How does a protein grip a surface where greasy side chains lie among amides and charges of both signs? It has to cover the nonpolar atoms without stranding polar groups that would otherwise be surrounded by water. That is the problem posed by this largely helical site on the insertion element IS150 protein InsJ-like helix-turn-helix domain-containing protein from a Chloroflexota bacterium. All complexes here are models, and all binding outcomes are predictions drawn from them rather than measurements.

Target: MIYVRALHQTEEAELRRMTRQEVGRVSQRAQMILLSAQRHTIPEIATIFAVSRATVRYWIERFEAHGPAGLYDRQRGGRPRKLNSTSAVGAVII

Starting binder: MARRRSRRLRRRLRRELRRLKRLYLRYKRRYERNPGDPRIKYRYTVAKKAYRFFKRQAERGSLSPSEAIRKIRSFIRLIENF

Computed backbone of the complex, before any changes:
């Protein structure tokens, strides 16, 4: 089974902040990580959030590589129109 | 002996499912009072899906009662602090 690594206290605090204060996909990605850290499986998380298992795995991998910062959208050639990342349409997952 | 422990765990599981159900219904009522708020809609949607998922798992027996209790508590902590 694939689960996220153990979280440092500062990482967990930041993820919980992101859950409350970020909107849309960033908040949801933080929730995926928090659930994985509590040993919820990828199929379980995917079902509850109505996303693919590949999507859940992708965000776990992003977190493993970059910590909480990895859960934000990066610029790609096709930017969202709005300045903040509140849109439901994400440009990161392809 | 093992039968008595199993009944105690199943009782605890039903208790945790009722806690999750109450939280889901709380978010449902908030959503009904303010359906235009996307944060309230999101919280209600997640709580509903979580409750239905764990209720189904309990009905099927797909998770041990202790594992189900742990996961339900974990989820309550997540969405309670939304």
């Amino acid at each position: 089974m694939i689960y996220v690594r153990a979280l440092h206290q500062t990482e967990e605090a930041e993820l919980r902040r992101m859950t409350r204060q970020e909107v849309g996909r960033v908040s949801q990605r933080a929730q995926m990580i928090l659930l994985s850290a509590q040993r919820h499986t990828i199929p379980e998380i995917a079902t509850i959030f109505a996303v693919s298992r590949a999507t859940v795995r992708y965000w776990i991998e992003r977190f493993e590589a970059h910590g909480p910062a990895g859960l934000y959208d990066r610029q790609r050639g096709g930017r969202p129109r709005k300045l903040n990342s509140t849109s439901a349409v994400g440009a990161v997952i392809i | 002996m093992a039968r008595r422990r199993s009944r105690r765990l199943r009782r605890r599981l039903r208790r945790e499912l009722r806690r999750l159900k109450r939280l889901y219904l709380r978010y449902k009522r908030r959503y009904e009072r303010n359906p235009g708020d996307p944060r309230i809609k999101y919280r209600y949607t997640v709580a509903k899906k979580a409750y239905r998922f764990f209720k189904r798992q309990a009905e099927r027996g797909s998770l041990s009662p202790s594992e189900a209790i742990r996961k339900i508590r974990s989820f309550i902590r997540l969405i309670e602090n939304f």

The 82-residue binder meets the target with its second and third helices and its C-terminal tail. Each mutant is built on the best design so far and compared with it. Mutations always refer to the binder.

Changing Lys49 to Asp and Phe54 to Glu, both in the second helix, gives a predicted loss. Lys49 lies against target Ile48, which the shorter Asp hardly reaches. Phe54 rests on target Glu44, where Glu instead brings two negative charges together. Repulsion and thinner packing probably outweigh the contacts gained elsewhere.

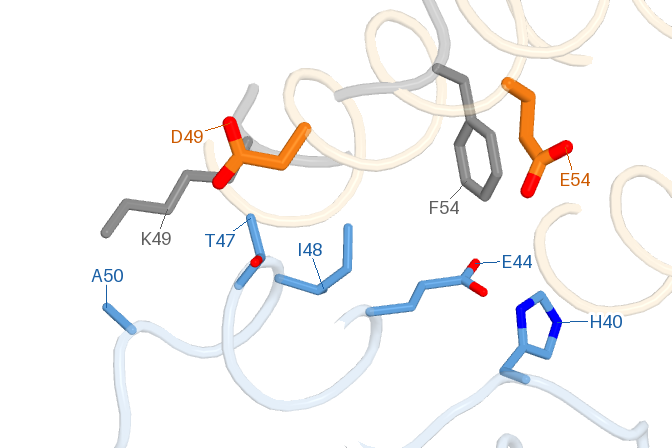
Lys49 to Asp and Phe54 to Glu near target Glu44 and Ile48, with old side chains gray, new ones orange and target residues blue. Only one of the repeated predictions is pictured each time, with dashes for its possible hydrogen bonds; only those that persist from model to model count as bonds in the text.

With Arg70 to Tyr and Arg77 to His in the third helix, predicted affinity is lower. Tyr keeps the hydrogen bond from position 70 to the backbone of target Gln38, adding another bond and some packing. His removes a positive charge from beside target Arg16. Both look reasonable, and the contacts do not explain the result.

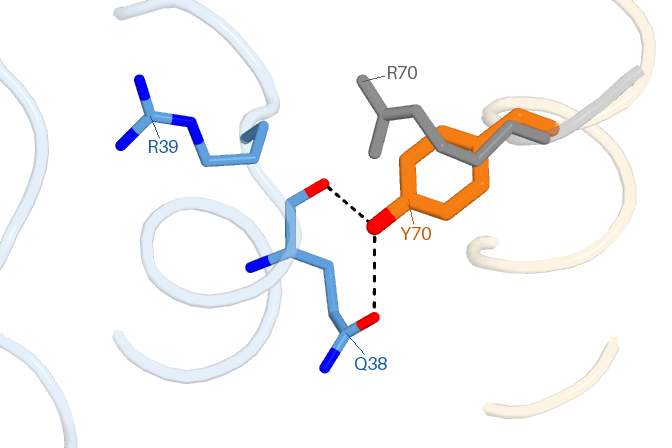
Arg70 to Tyr beside target Gln38 and Arg39.

Ala50 to Pro with Phe54 to Leu comes out far behind in the prediction. Pro touches target Ile48 more than Ala does, but it lacks a backbone NH and may distort the second helix. Leu loses the ring's contact with target Glu44, and binder Val46 leaves target Phe49.

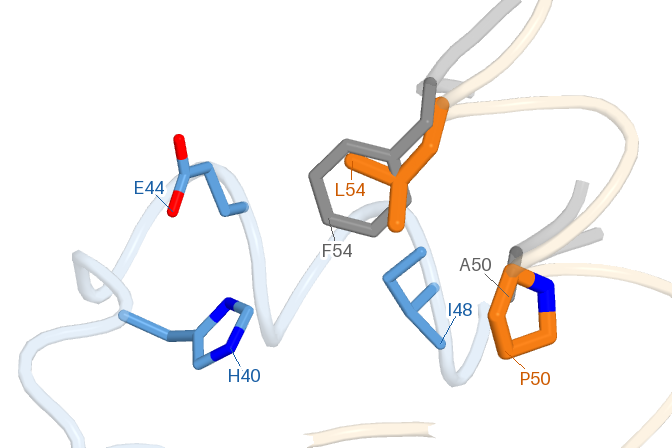
Ala50 to Pro and Phe54 to Leu near target His40, Glu44 and Ile48.

The calculation strongly disfavors Tyr42 to Arg with Val46 to Ala, again in the second helix. Tyr42 packs against target Gln31 and hydrogen bonds to it, whereas Arg only grazes it. Ala gives up Val's contact with target Phe49. Three binder phenylalanines also lose contacts, suggesting that the loosening spreads.

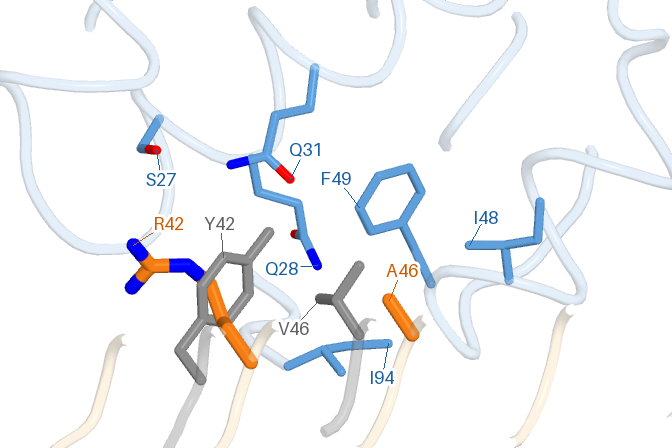
Tyr42 to Arg and Val46 to Ala near target Gln31, Ile48 and Phe49.

Arg39 to Ser in the second helix and Lys71 to His in the third bring a large predicted loss. Arg39 only brushes target Val23, and Ser makes no lasting contact. Lys71 forms a salt bridge with target Glu44. His still hydrogen bonds there and also to the backbone of target Arg39, but it is mostly neutral, so the missing charge pair is a plausible cause.

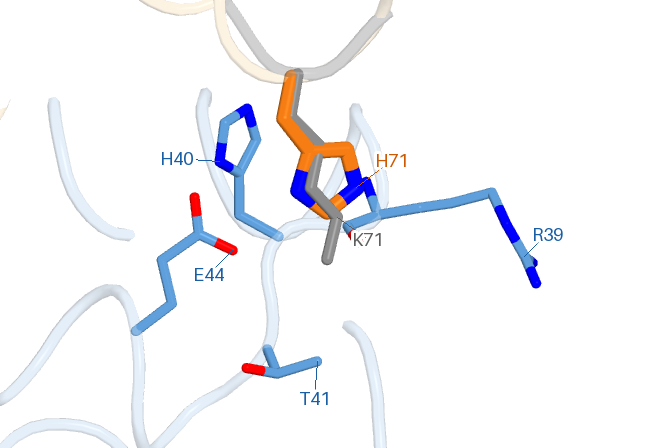
Lys71 to His among target Arg39, His40, Thr41 and Glu44.

Val46 to Asn, together with Ile79 to Val in the third helix, yields a predicted gain. Asn retains the packing on target Phe49 and adds a hydrogen bond to target Gln28, so a small amide seems to suit this border between polar and nonpolar surface. Position 79 hardly touches the target either way. Binder Arg39 gains a bond to the backbone of target Gln21, while binder Tyr42 loses its bond to target Gln31. Both mutations are carried forward.

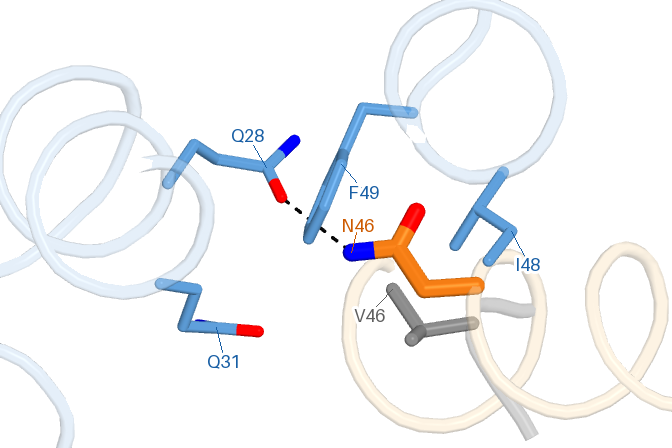
Val46 to Asn among target Gln28, Gln31, Ile48 and Phe49.

Ser74 to Phe and Phe75 to Trp, neighbors in the third helix, are predicted to be very harmful. Ser74 hydrogen bonds to target His40, and Phe75 sits against target Leu35 and Ile48. The mutant cannot be placed reliably on the target, so its contacts are unknown and crowding by the larger side chains is only a guess.

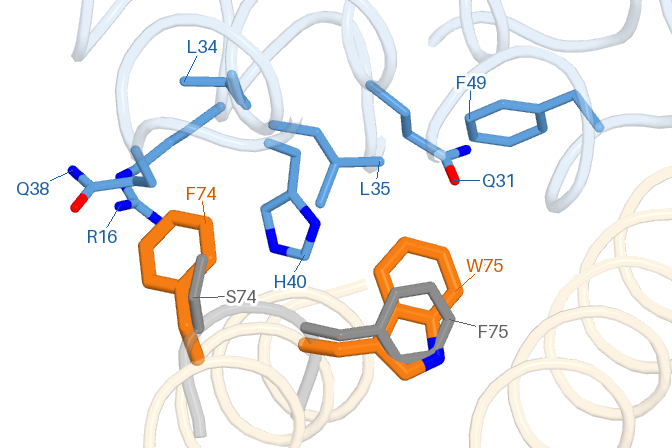
Ser74 to Phe and Phe75 to Trp, drawn with target Leu35, Gln38, His40 and Phe49.

Predicted affinity is much lower for Arg70 to Met with Leu78 to Glu. Met drops the bond to the backbone of target Gln38. Leu78, in the third helix, covers target Gln31, Leu34 and Leu35. Glu keeps only Leu34 and forms a salt bridge with target Arg16, which apparently cannot repay the lost contacts, including those of binder Phe82 in the tail.

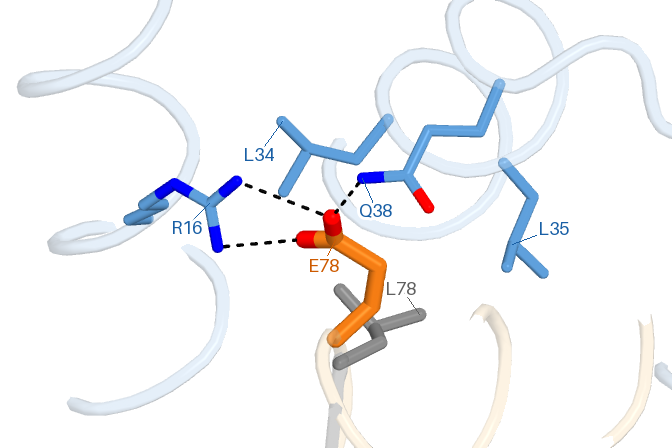
Leu78 to Glu near target Arg16, Leu34 and Leu35, with the old binder superimposed on the new pose.

Leu78 to Phe with Phe82 to Thr also falls far behind in the prediction. The new ring keeps Leu's partners and reaches target Gln38, but Thr largely abandons the packing of Phe82 on target Thr19, Arg20 and Gln31. Binder Arg39, Asn46 and Arg70 all lose hydrogen bonds, perhaps because the binder shifts to accommodate the ring.

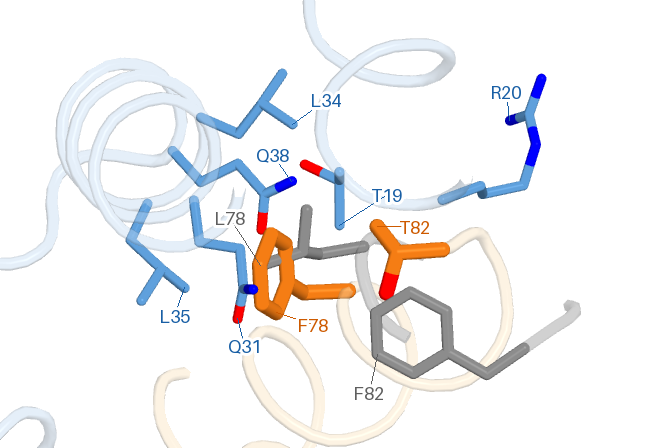
Leu78 to Phe and Phe82 to Thr near target Thr19, Arg20, Leu34 and Leu35.

For Lys49 to Ile with Ser74 to Ala, the predicted loss is large. Ile stays on target Ile48 and trades target Ala50 for Thr47. Ala, having no hydroxyl, cannot keep Ser's bond to target His40 and touches target Gln38 instead. Other binder residues pick up His40, but Asn46 and Phe54 lose contacts, suggesting a less favorable seating.

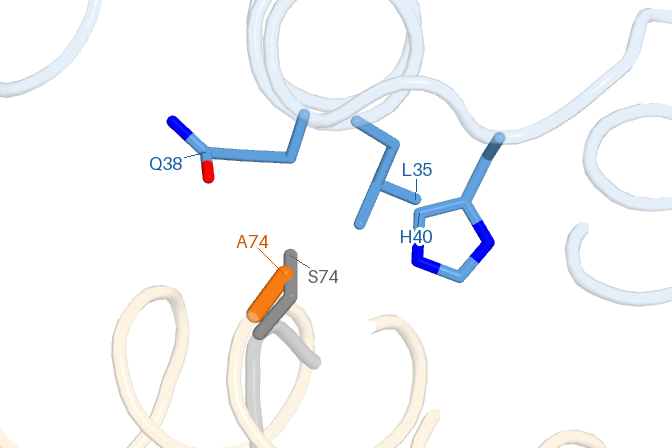
Ser74 to Ala near target Leu35, Gln38 and His40.

Asn46 to Thr with Ser74 to Tyr is heavily disfavored by the calculation. Thr keeps target Phe49 but loses the bond to target Gln28. Tyr leaves target His40 to lie across Leu34, Leu35 and Gln38, seemingly displacing binder Phe75 from Leu35. Packing added at one position can come at a neighbor's expense.

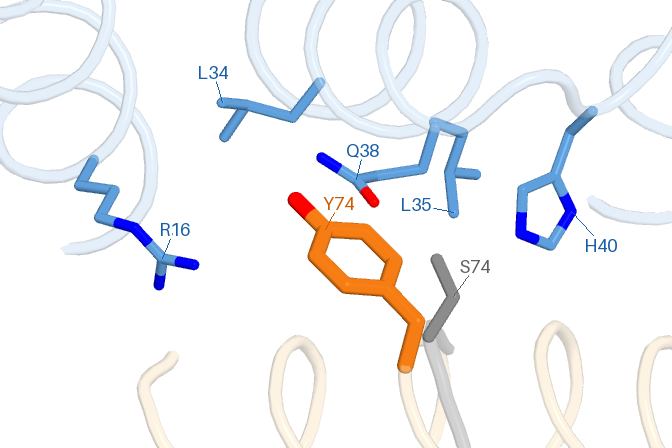
Ser74 to Tyr near target Leu34, Leu35, Gln38 and His40.

Pairing Ala50 to Gly with Phe75 to Trp produces a large predicted loss. Both original residues pack on target Ile48, and the mutant has no trustworthy placement to compare with them. Gly may weaken the helix, but both mutants containing Trp75 share this uncertainty, which points, without proof, to a space too tight for the larger ring.

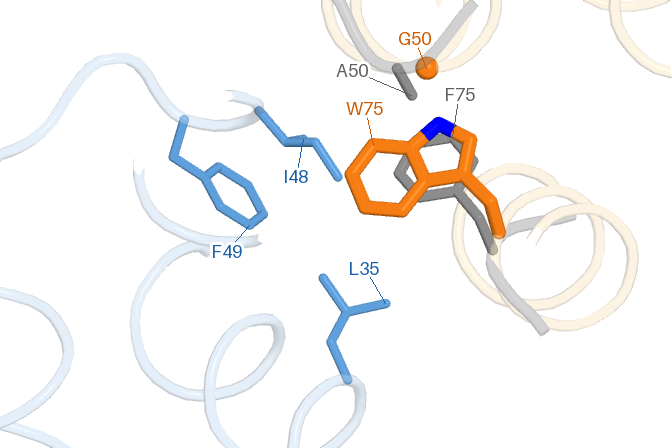
Ala50 to Gly and Phe75 to Trp, drawn with target Leu35, Ile48 and Phe49.

Ser74 to Ala with Phe82 to Ala is predicted to be very harmful. Ala82 retains only target Thr19 of the ring's three partners. Ala74 again exchanges the bond to target His40 for contact with Gln38, and the neighboring contacts rearrange as before. That repetition implicates the missing hydroxyl, although Ser74 is never changed alone.

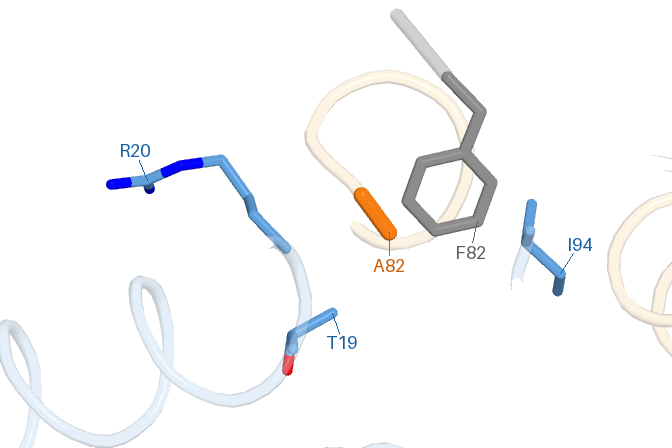
Phe82 to Ala beside target Thr19 and Arg20, with the old binder overlaid on the new pose.

Asn46 to Tyr with Leu78 to His comes out behind in the prediction. Tyr swaps the bond to target Gln28 for broader packing on Gln31, Ile48 and Phe49. His keeps Leu's partners and adds a bond to target Gln31. Burying a polar ring against two leucines may cost more than that bond returns.

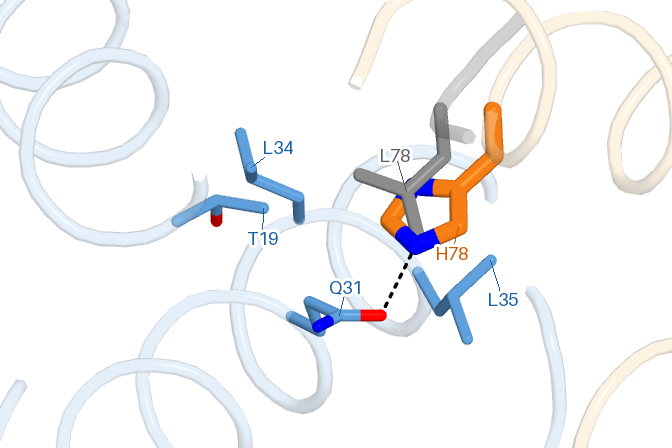
Leu78 to His among target Thr19, Gln31, Leu34 and Leu35.

Arg77 to Glu with Leu78 to Ile comes out ahead in the prediction. Arg77 only skims target Gln38, whereas Glu forms a salt bridge with target Arg16. Ile preserves the packing on target Gln31, Leu34 and Leu35. Unlike Glu78 earlier, this arrangement pairs the charge while keeping the nonpolar cover, which likely explains the gain. Binder Arg43 and Asn81 also find new contacts, while Phe82 loses some. Both mutations are kept.

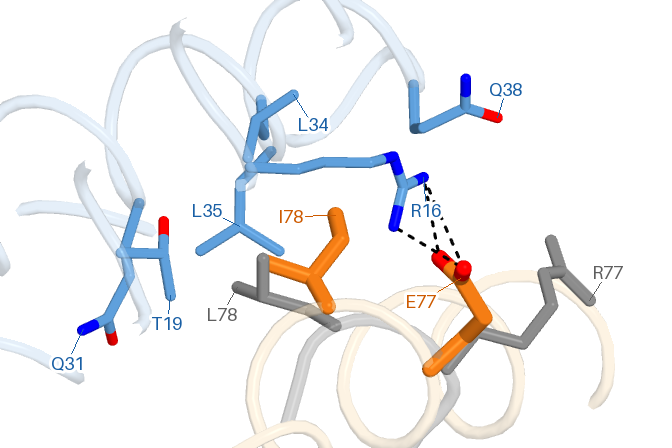
Arg77 to Glu and Leu78 to Ile near target Arg16, Gln31, Leu34 and Leu35.

Tyr42 to Gln with Glu80 to Gln is predicted to be harmless, with no clear gain. Position 42 trades packing on target Gln28 for a bond to the backbone of target Gly24, and position 80, in the third helix, makes no lasting contact. Binder Asn46 loses its bond to Gln28, so that bond appears replaceable. The best design so far stands.

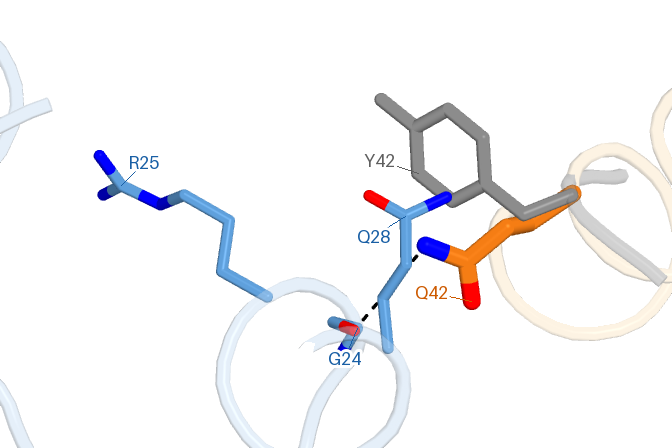
Tyr42 to Gln near target Gly24, Arg25 and Gln28.

The overall best design carries Val46 to Asn, Arg77 to Glu, Leu78 to Ile and Ile79 to Val. Its predicted affinity is much higher than that of the starting binder, and its interface is modeled with confidence.

Final binder: MARRRSRRLRRRLRRELRRLKRLYLRYKRRYERNPGDPRIKYRYTNAKKAYRFFKRQAERGSLSPSEAIRKIRSFIEIVENF

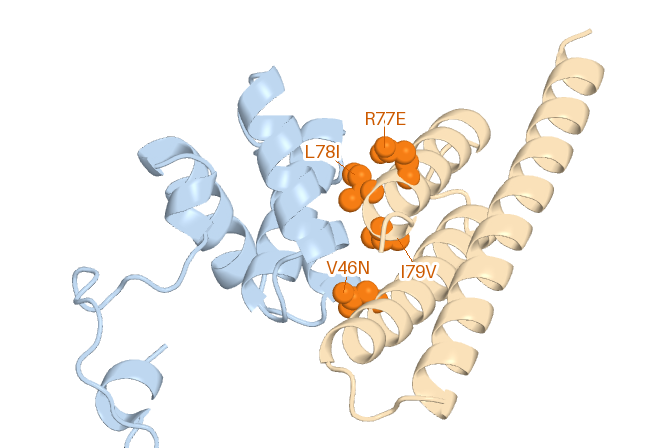
The final complex, with the target pale blue, the binder pale orange and side chains that differ from the start as orange spheres.

Since the mutations come in pairs, preferences at single positions remain inferences. The predictions favor a close-fitting nonpolar center: binder Phe75 on target Leu35 and Ile48, an aliphatic residue at binder position 78 on target Gln31, Leu34 and Leu35, and binder Ala50 on target Ile48. Binder Lys49, Phe53 and Phe54 extend this packing along the target from Glu44 to Ile48.

Around that center, they favor matched polar partners: binder Lys71 for target Glu44, binder Glu77 for target Arg16, a small hydroxyl at binder Ser74 for target His40, and binder Arg70 for the backbone of target Gln38. The small amide of binder Asn46 suits the edge of target Phe49, while binder position 42 accepts Tyr or Gln.

On the binder, the predictions argue against bulky rings at 74, Trp at 75, polar or aromatic residues at 78, Pro or Gly at 50, small residues in place of Phe82, and negative charge facing target Glu44.